# Substitutions in a minibinder against a molybdopterin synthase subunit

The target was the bacterial molybdopterin synthase sulfur carrier subunit.

Target sequence: MFNVTVEYFASLREQSGVDQEQVQVRARNYLELYRELQSKHGFDLDAAHVQVAVNDEFTLMSHPVQEGVRVVFIPPIAGG

Starting minibinder sequence: HDDETEEEAEERRRKARADIRIMRRLFKKLVERLGRAIRRARESGGGPTPEILWLLSLLAMLPRQLPYFYPQLQ

Folding the sequences together gives this model.
Amino acid sequence: MFNVTVEYFASLREQSGVDQEQVQVRARNYLELYRELQSKHGFDLDAAHVQVAVNDEFTLMSHPVQEGVRVVFIPPIAGG
Amino acid sequence: HDDETEEEAEERRRKARADIRIMRRLFKKLVERLGRAIRRARESGGGPTPEILWLLSLLAMLPRQLPYFYPQLQ
């Protein structure tokens, strides 16, 4: 179990309805974390189109989750 | 009546400020890391490293609608 704070950005904030949330998760990496939250909130975006930043540093989705980190999932922002 | 209510306009501004705050934090760290990677490559006499190319691809992902984060690149 990991305690993480997830900040939601752009369309993900709209779909989750919150700016951030603190969650306890068993996800081993950020891909699994995204998919768990996607199921919870009904995010439209596939994980392949989403980037992740951990403690303000862009990180691979395959990176292991760490206790107490701040996570931001970054969807495609430009509607261009 | 306008296409957008006053309440909707305030909500839009609040969301934009939150997005800008997040992007500013991420952008500062990204630019700092890119600067170090460029300096390291120049000291080695080499061209763009895989790290530089990856960081540039992340910067290319950022939308032009957030120009306040882009002045640092100019």

All structures and binding effects described here were predicted by computation, not measured in the laboratory.

## L26I

L26, in helix 1 of the binder, lay against target residues A53, D56, F58 and I74. With isoleucine in its place, the binder was predicted to hold the target more tightly.

I26 kept A53, D56 and F58 but lost I74. Elsewhere, binder R14 gained a salt bridge to target D19, binder K29 gained a hydrogen bond to the backbone of target N55, and binder K15 shifted from target R13 to E14. Isoleucine branches closer to the backbone than leucine and may have seated the helix differently. L26I entered the working design.

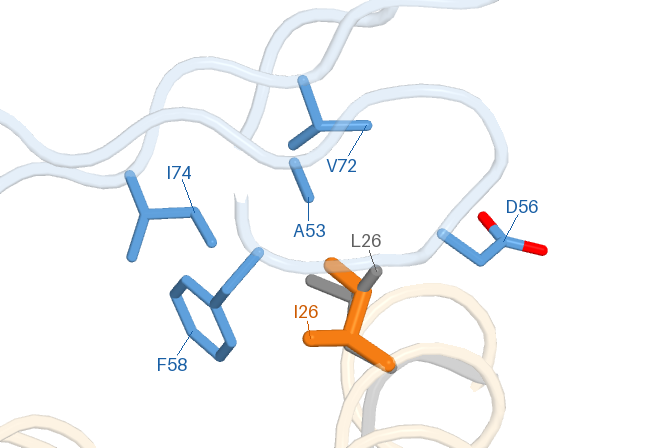
L26I beside target A53, D56, F58, V72 and I74, with the old side chain in gray, the new one in orange and target residues in blue. Only one of the repeated predictions is pictured each time, with dashes for its possible hydrogen bonds; some don't hold up in repeat predictions, and the text doesn't count them.

## D19N

Binder D19, in helix 1, touched target F9, hydrogen-bonded to the backbone of A10 and formed a salt bridge with R13. For the D19N variant, the predicted affinity declined.

Asparagine kept the same partners but met R13 through a neutral hydrogen bond. The lost charge attraction was a plausible cost in this setting, and the working design kept aspartate.

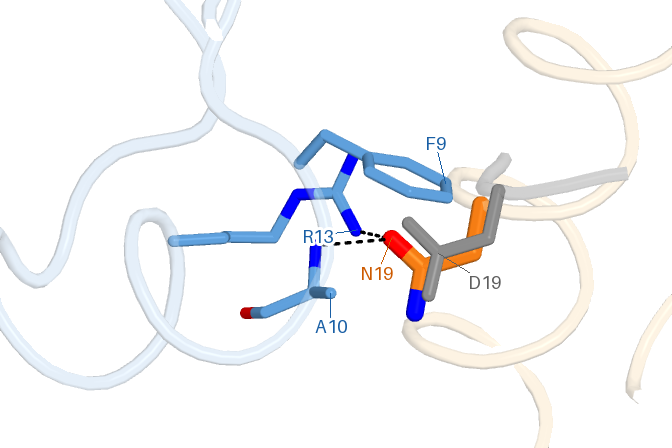
D19N with target F9, A10 and R13.

## I26A

Alanine replaced binder I26, which rested on target A53, D56 and F58. Relative to the working design, I26A was predicted to bind worse.

A26 reached only F58. Binder K15 also lost its contacts with target E14, and binder D19 its hydrogen bond to target A10. A methyl group was probably too small to fill this largely nonpolar patch and steady the helix. Isoleucine stayed.

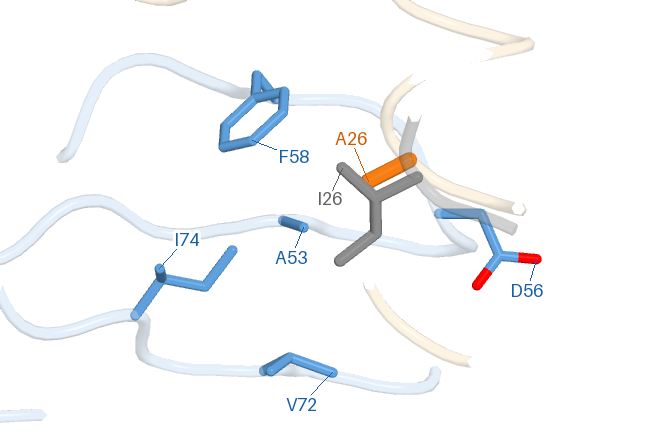
I26A with target A53, D56, F58, V72 and I74.

## R14T/I26F

This variant changed binder R14, the helix 1 salt-bridge partner of target D19, along with binder I26, which contacted target A53, D56 and F58. As far as computed binding went, the pair was detrimental.

The variant could not be placed reliably on the target, so its contacts were unknown. Threonine could not supply the salt bridge, and phenylalanine may have been too bulky, but their effects could not be separated. Neither was kept.

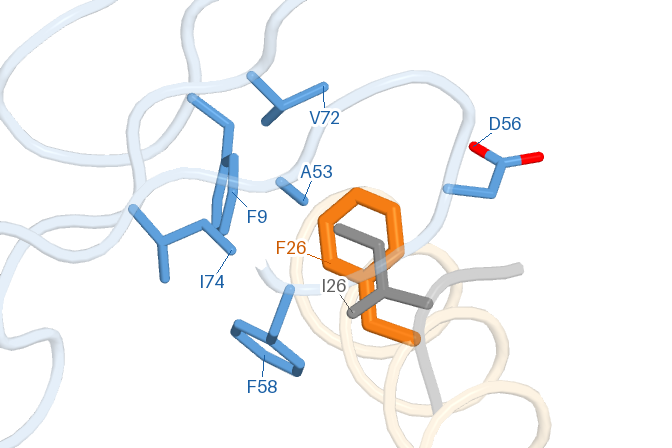
I26F with target F9, A53, D56, F58, V72 and I74.

## D19Y/I22D/R25K

Three helix 1 residues changed together. Binder D19 had engaged target F9, A10 and R13, and binder I22 had touched F9 and V72. Binder R25 had formed salt bridges with target E7 and D56, near the like charge of R70. The substitutions greatly loosened the binder's predicted grip.

No dependable model of the complex emerged. Possible causes included the lost salt bridge at position 19, a charge placed against nonpolar surface at 22, and the shorter reach of lysine at 25. The variant was discarded.

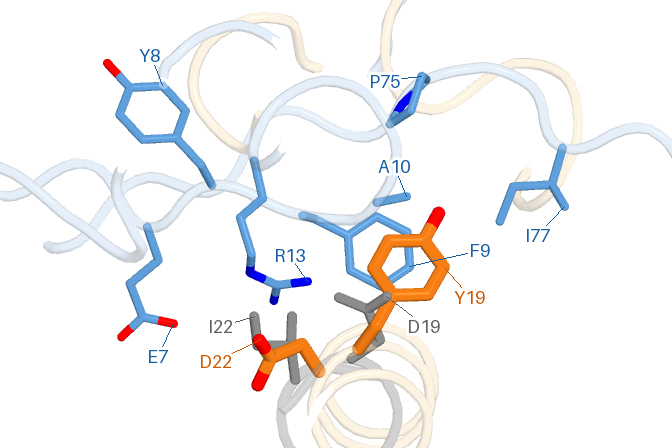
D19Y and I22D, laid onto the earlier design's pose, with target E7, Y8, F9, A10, R13, P75 and I77.

## I26T/L58M/R64Y

Binder I26 sat against target A53, D56 and F58. In helix 2, binder L58 also met target F58, while R64 only grazed target G80. With all three substituted, the binder was predicted to attach more loosely.

Its position on the target was uncertain. Threonine retained the branching of isoleucine but was smaller and more polar, which may have suited the patch poorly, although the other substitutions could also have been responsible. The working design was unchanged.

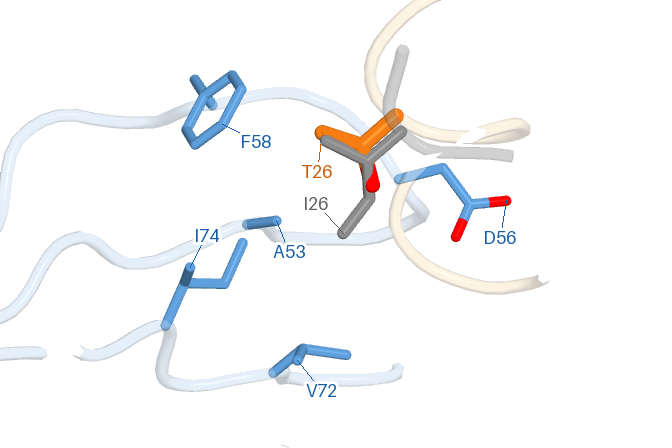
I26T with target A53, D56, F58, V72 and I74.

## A18L/E32G

In helix 1, binder A18 just brushed target R13, and E32 had no lasting contact with the target. For the A18L/E32G variant, the computed affinity improved.

L18 lay against target R13 and D19, and binder K15 regained contact with R13. G32 remained uninvolved. Leucine was the likelier contributor, since even charged side chains offer methylene groups to a nonpolar neighbor, but it was not tested alone. Both substitutions were carried forward.

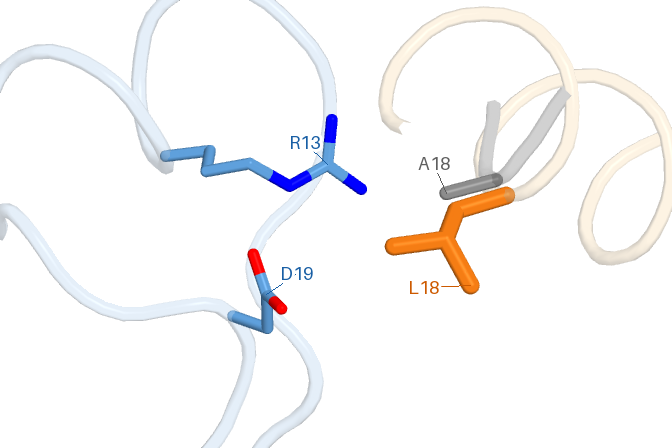
A18L with target R13 and D19.

## R33K/Q65K/Y68W

Binder R33, in helix 1, formed a salt bridge with target E57 and a hydrogen bond to the backbone of F58. Binder Q65 and Y68, in helix 2, touched target I77. Relative to the working design, the triple variant was expected to bind about the same.

K33 kept the salt bridge without the hydrogen bond, and neither K65 nor W68 stayed in touch with the target. Binder M61 and F69 also lost contact with target F58 and F9, respectively. The contacts did not explain why these losses cost so little. The variant was not adopted.

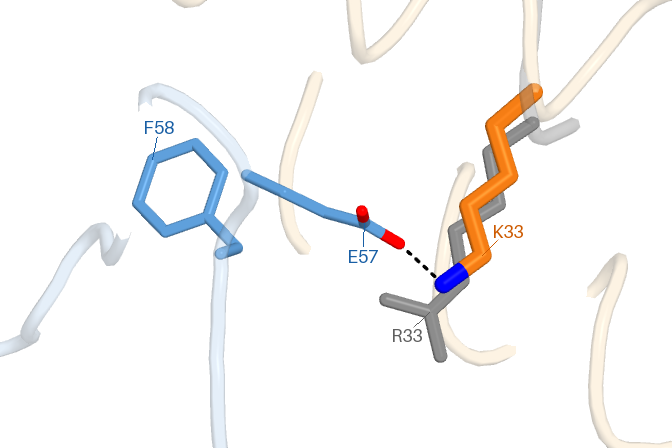
R33K with target E57 and F58.

## D19N/Q65Y

Asparagine replaced binder D19, the partner of target F9, A10 and R13, while tyrosine replaced binder Q65, next to target I77. For predicted binding, the combination was strongly detrimental.

No trustworthy arrangement of the complex was obtained. D19N had been unfavorable alone, but there were no contacts to account for the larger decline here. The pair was set aside.

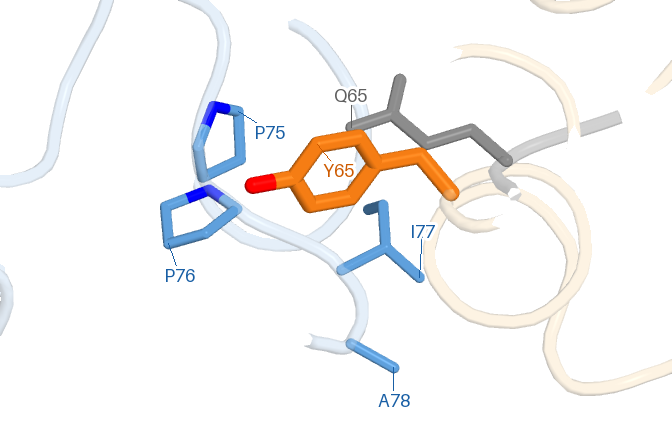
Q65Y, laid onto the earlier design's pose, with target P75, P76, I77 and A78.

## R25K/I26L/Q65V

Binder R25 bridged target E7 and D56, binder I26 met A53, D56 and F58, and binder Q65 touched I77. Altering all three left the modelled grip much looser.

The binding geometry was unresolved. I26L undid an earlier gain, and lysine may have spanned the acidic residues less well than the broad guanidinium group of arginine. No single cause could be established, and none of the substitutions was retained.

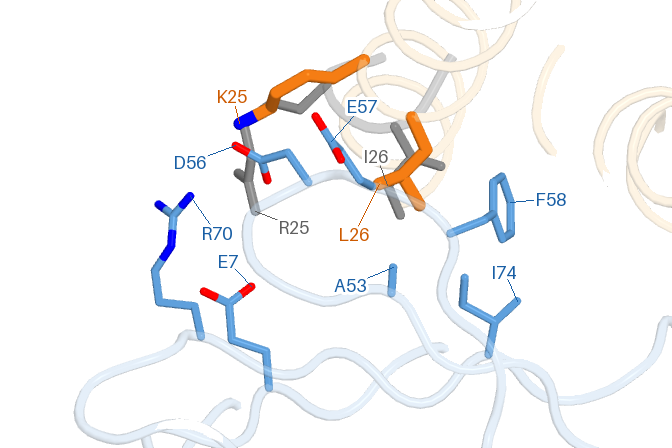
I26L and R25K with target E7, A53, D56, E57, F58, R70 and I74.

## D19N in the A18L/E32G background

Binder D19 still contacted target F9, A10 and R13, now with L18 as its neighbor. With D19N alone, this binder was predicted to hold the target more loosely.

As before, a hydrogen bond replaced the salt bridge to R13, while the F9 and A10 contacts survived. An added hydrogen bond from the backbone of binder K15 to target R13 apparently did not compensate. Aspartate remained.

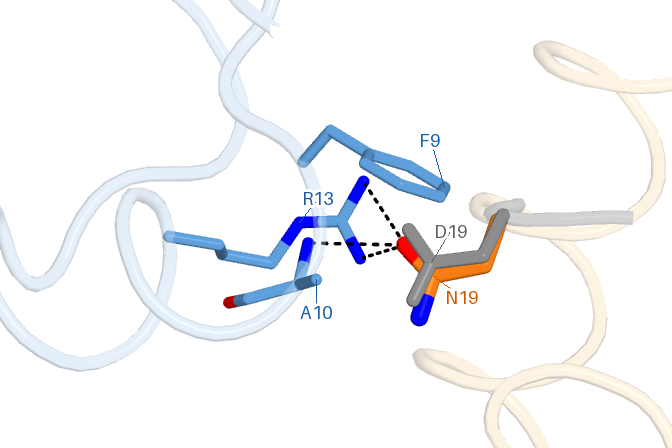
D19N beside target F9, A10 and R13.

## D19N/Q65Y/P71T

This variant changed binder D19, facing target F9, A10 and R13, and binder Q65, facing I77, together with P71, a helix 2 residue with no persistent target partner. Its predicted affinity improved greatly.

N19 kept the F9 and A10 contacts and hydrogen-bonded to R13. Y65 spread across target F9, A10 and I77 and hydrogen-bonded to the backbone of P75, a good use of an aromatic ring with a polar tip. Binder I26 gained target V72, while binder Y68 lost I77.

T71 made no regular contact, yet P71T was all that distinguished this variant from the poorly performing D19N/Q65Y. Removing proline may have freed the end of helix 2 to accommodate the tyrosine. All three substitutions entered the working design.

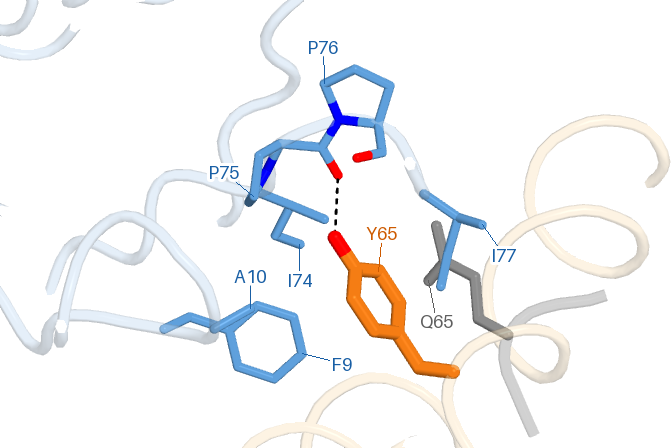
Q65Y with target F9, A10, I74, P75, P76 and I77.

## L53A

Binder L53, in helix 2, had no consistent contact with the target. Relative to the working design, L53A was predicted to bind about equally well.

Alanine likewise found no partner, suggesting that this position contributed little to the interface. Leucine was kept.

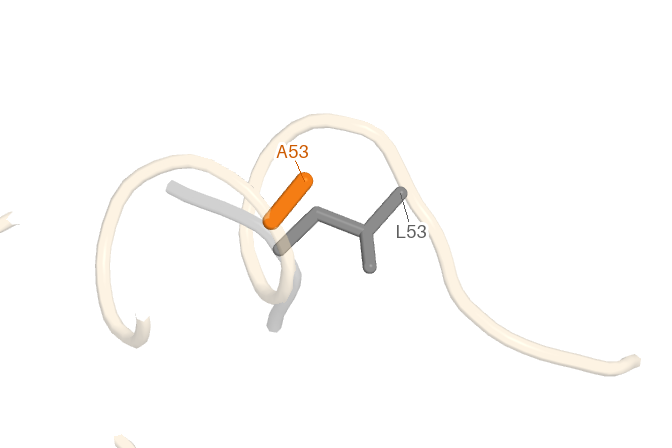
L53A, with no target residue near enough to be drawn.

## M61I

Isoleucine replaced binder M61, which leaned on target F58 from helix 2. In terms of modelled binding, the substitution was detrimental.

I61 lost F58 and only skimmed target I77. Binder Y65 lost target A10, although the backbone of binder K15 gained a hydrogen bond to target R13. The shorter, branched side chain probably could not follow the path of the flexible methionine. M61 stayed.

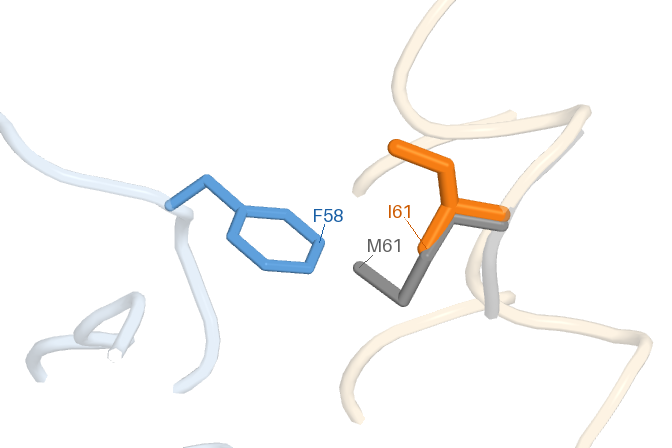
M61I with target F58.

## I22Q

Binder I22, which made nonpolar contacts with target F9 and V72, was changed to glutamine. The predicted grip stayed much as it was.

Q22 kept F9, gave up V72, and hydrogen-bonded to target R13 and the backbone of Y8. Binder I26 gained target I74, and binder W54 gained L60. The new interactions may have roughly repaid the cost of burying an amide. The working design retained isoleucine.

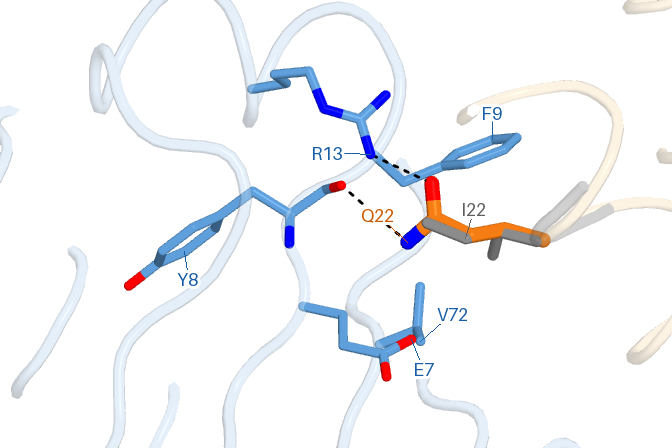
I22Q with target E7, Y8, F9, R13 and V72.

## R33Q

In the current working design, binder R33 only hydrogen-bonded to the backbone of target F58. With glutamine there, the binder was predicted to bind more tightly.

Q33 preserved that bond and settled against target E57 and F58, while binder R36 formed a salt bridge with E57. Binder W54 gained a hydrogen bond to target Q51 and binder I26 reached I74, though binder K29 lost its bond to target N55. The shorter side chain seemed to fit more snugly while leaving charge pairing to R36. R33Q was carried forward.

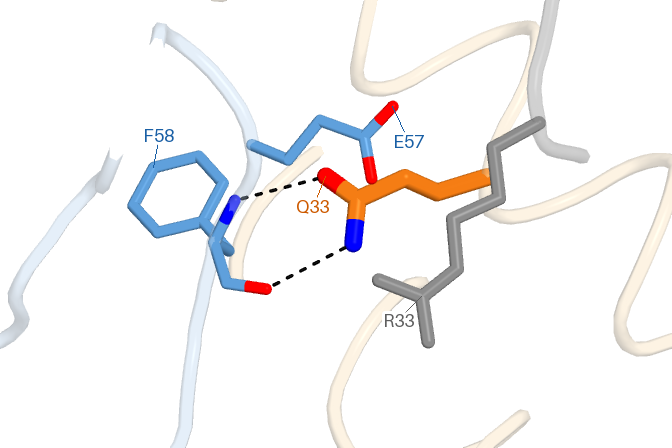
R33Q with target E57 and F58.

## N19D/Y65Q

This variant restored two starting residues while keeping T71. Binder N19 had contacted target F9, A10 and R13, and binder Y65 had contacted F9, A10, P75 and I77. The computed affinity declined sharply.

Binder D19 recovered its salt bridge with R13, but Q65 touched only I77, and binder I26 lost target I74. Since aspartate had been favored in both single comparisons at position 19, the missing tyrosine was the likelier cause. The result also argued that P71T alone did not account for the earlier gain. N19 and Y65 remained.

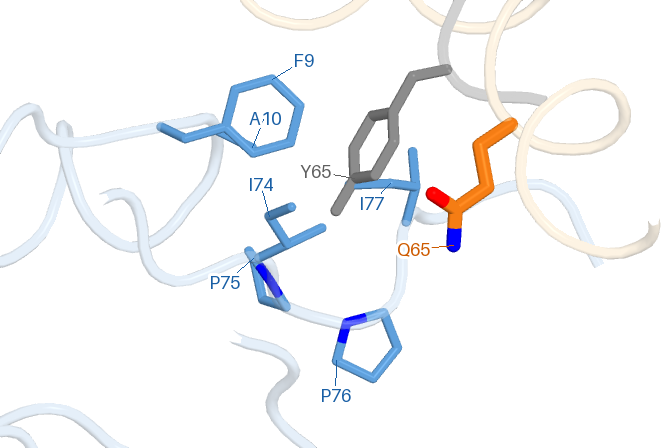
Y65Q with target F9, A10, I74, P75, P76 and I77.

## M23A

Binder M23, in helix 1, rested against target F9. Relative to the working design, M23A was expected to bind about the same.

Alanine still touched F9, so the useful contact probably came from the part of the side chain nearest the backbone. The substitution was not taken up.

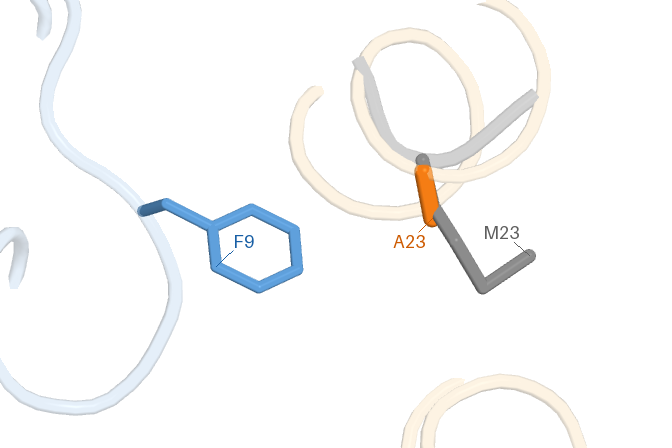
M23A with target F9.

## M23A/E43V

The same shortening of binder M23, beside target F9, was combined with valine at binder E43, a helix 1 position with no stable target contact. As far as predicted binding went, the pair was neutral.

A23 again met F9, and V43 stayed out of the interface, which probably explained its lack of effect. Neither was kept.

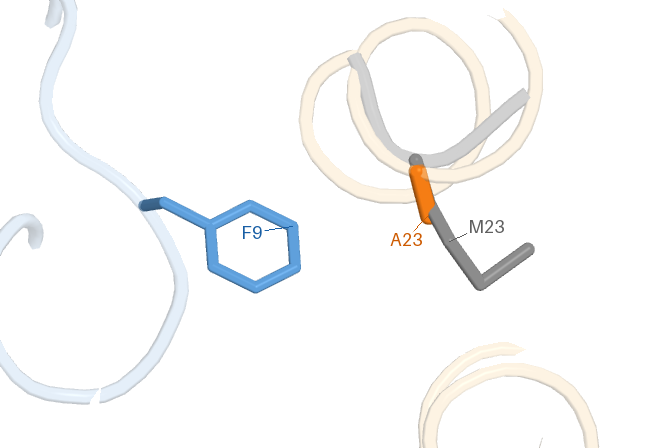
M23A, from the M23A/E43V variant, with target F9.

## The design carrying A18L/D19N/L26I/E32G/R33Q/Q65Y/P71T

The best design was the one obtained on adding R33Q. It was predicted to bind far better than the starting minibinder, and its interface was modelled with confidence.

Final sequence: HDDETEEEAEERRRKARLNIRIMRRIFKKLVGQLGRAIRRARESGGGPTPEILWLLSLLAMLPRYLPYFYTQLQ

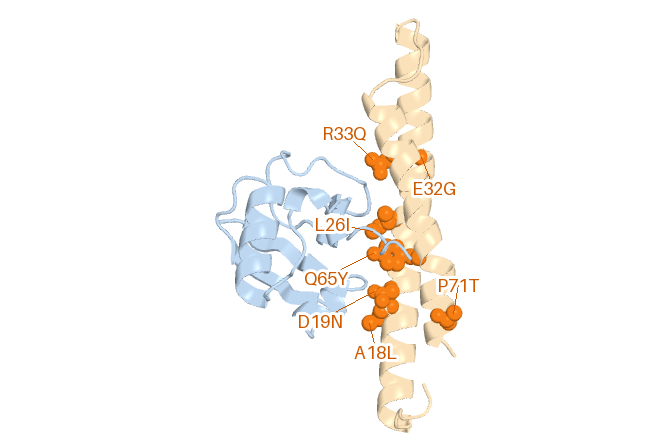
The final complex, with the target in pale blue, the binder in pale orange and side chains that differ from the start as orange spheres.

## What the predictions favored

The predictions favored a binder that covered the surfaces around target F9 and F58. At binder position 26, facing F58 and its neighbors A53, V72 and I74, isoleucine outperformed leucine and alanine. Binder L30, W54, L58 and L62 also surrounded F58. At position 65, the models favored tyrosine spanning target F9, A10 and I77 and bonding to the backbone of P75. That benefit appeared alongside N19 and T71, and was absent with proline at 71.

Around these contacts, the favored binder had glutamine at 33 and probably benefited from leucine at 18. Its basic residues R14, K15, R25 and R36 paired with acidic target side chains. Position 19 suited a short polar residue reaching target A10 and R13, with aspartate preferred whenever it was compared singly with asparagine. Position 22 tolerated glutamine, and positions 23 and 53 tolerated alanine.

The predictions argued against shrinking binder position 26 or placing isoleucine at 61. R14T, D19Y, I22D, R25K, I26F, I26T, L58M, R64Y and Q65V were suspect as well, but each appeared only in combination, so none could be blamed individually.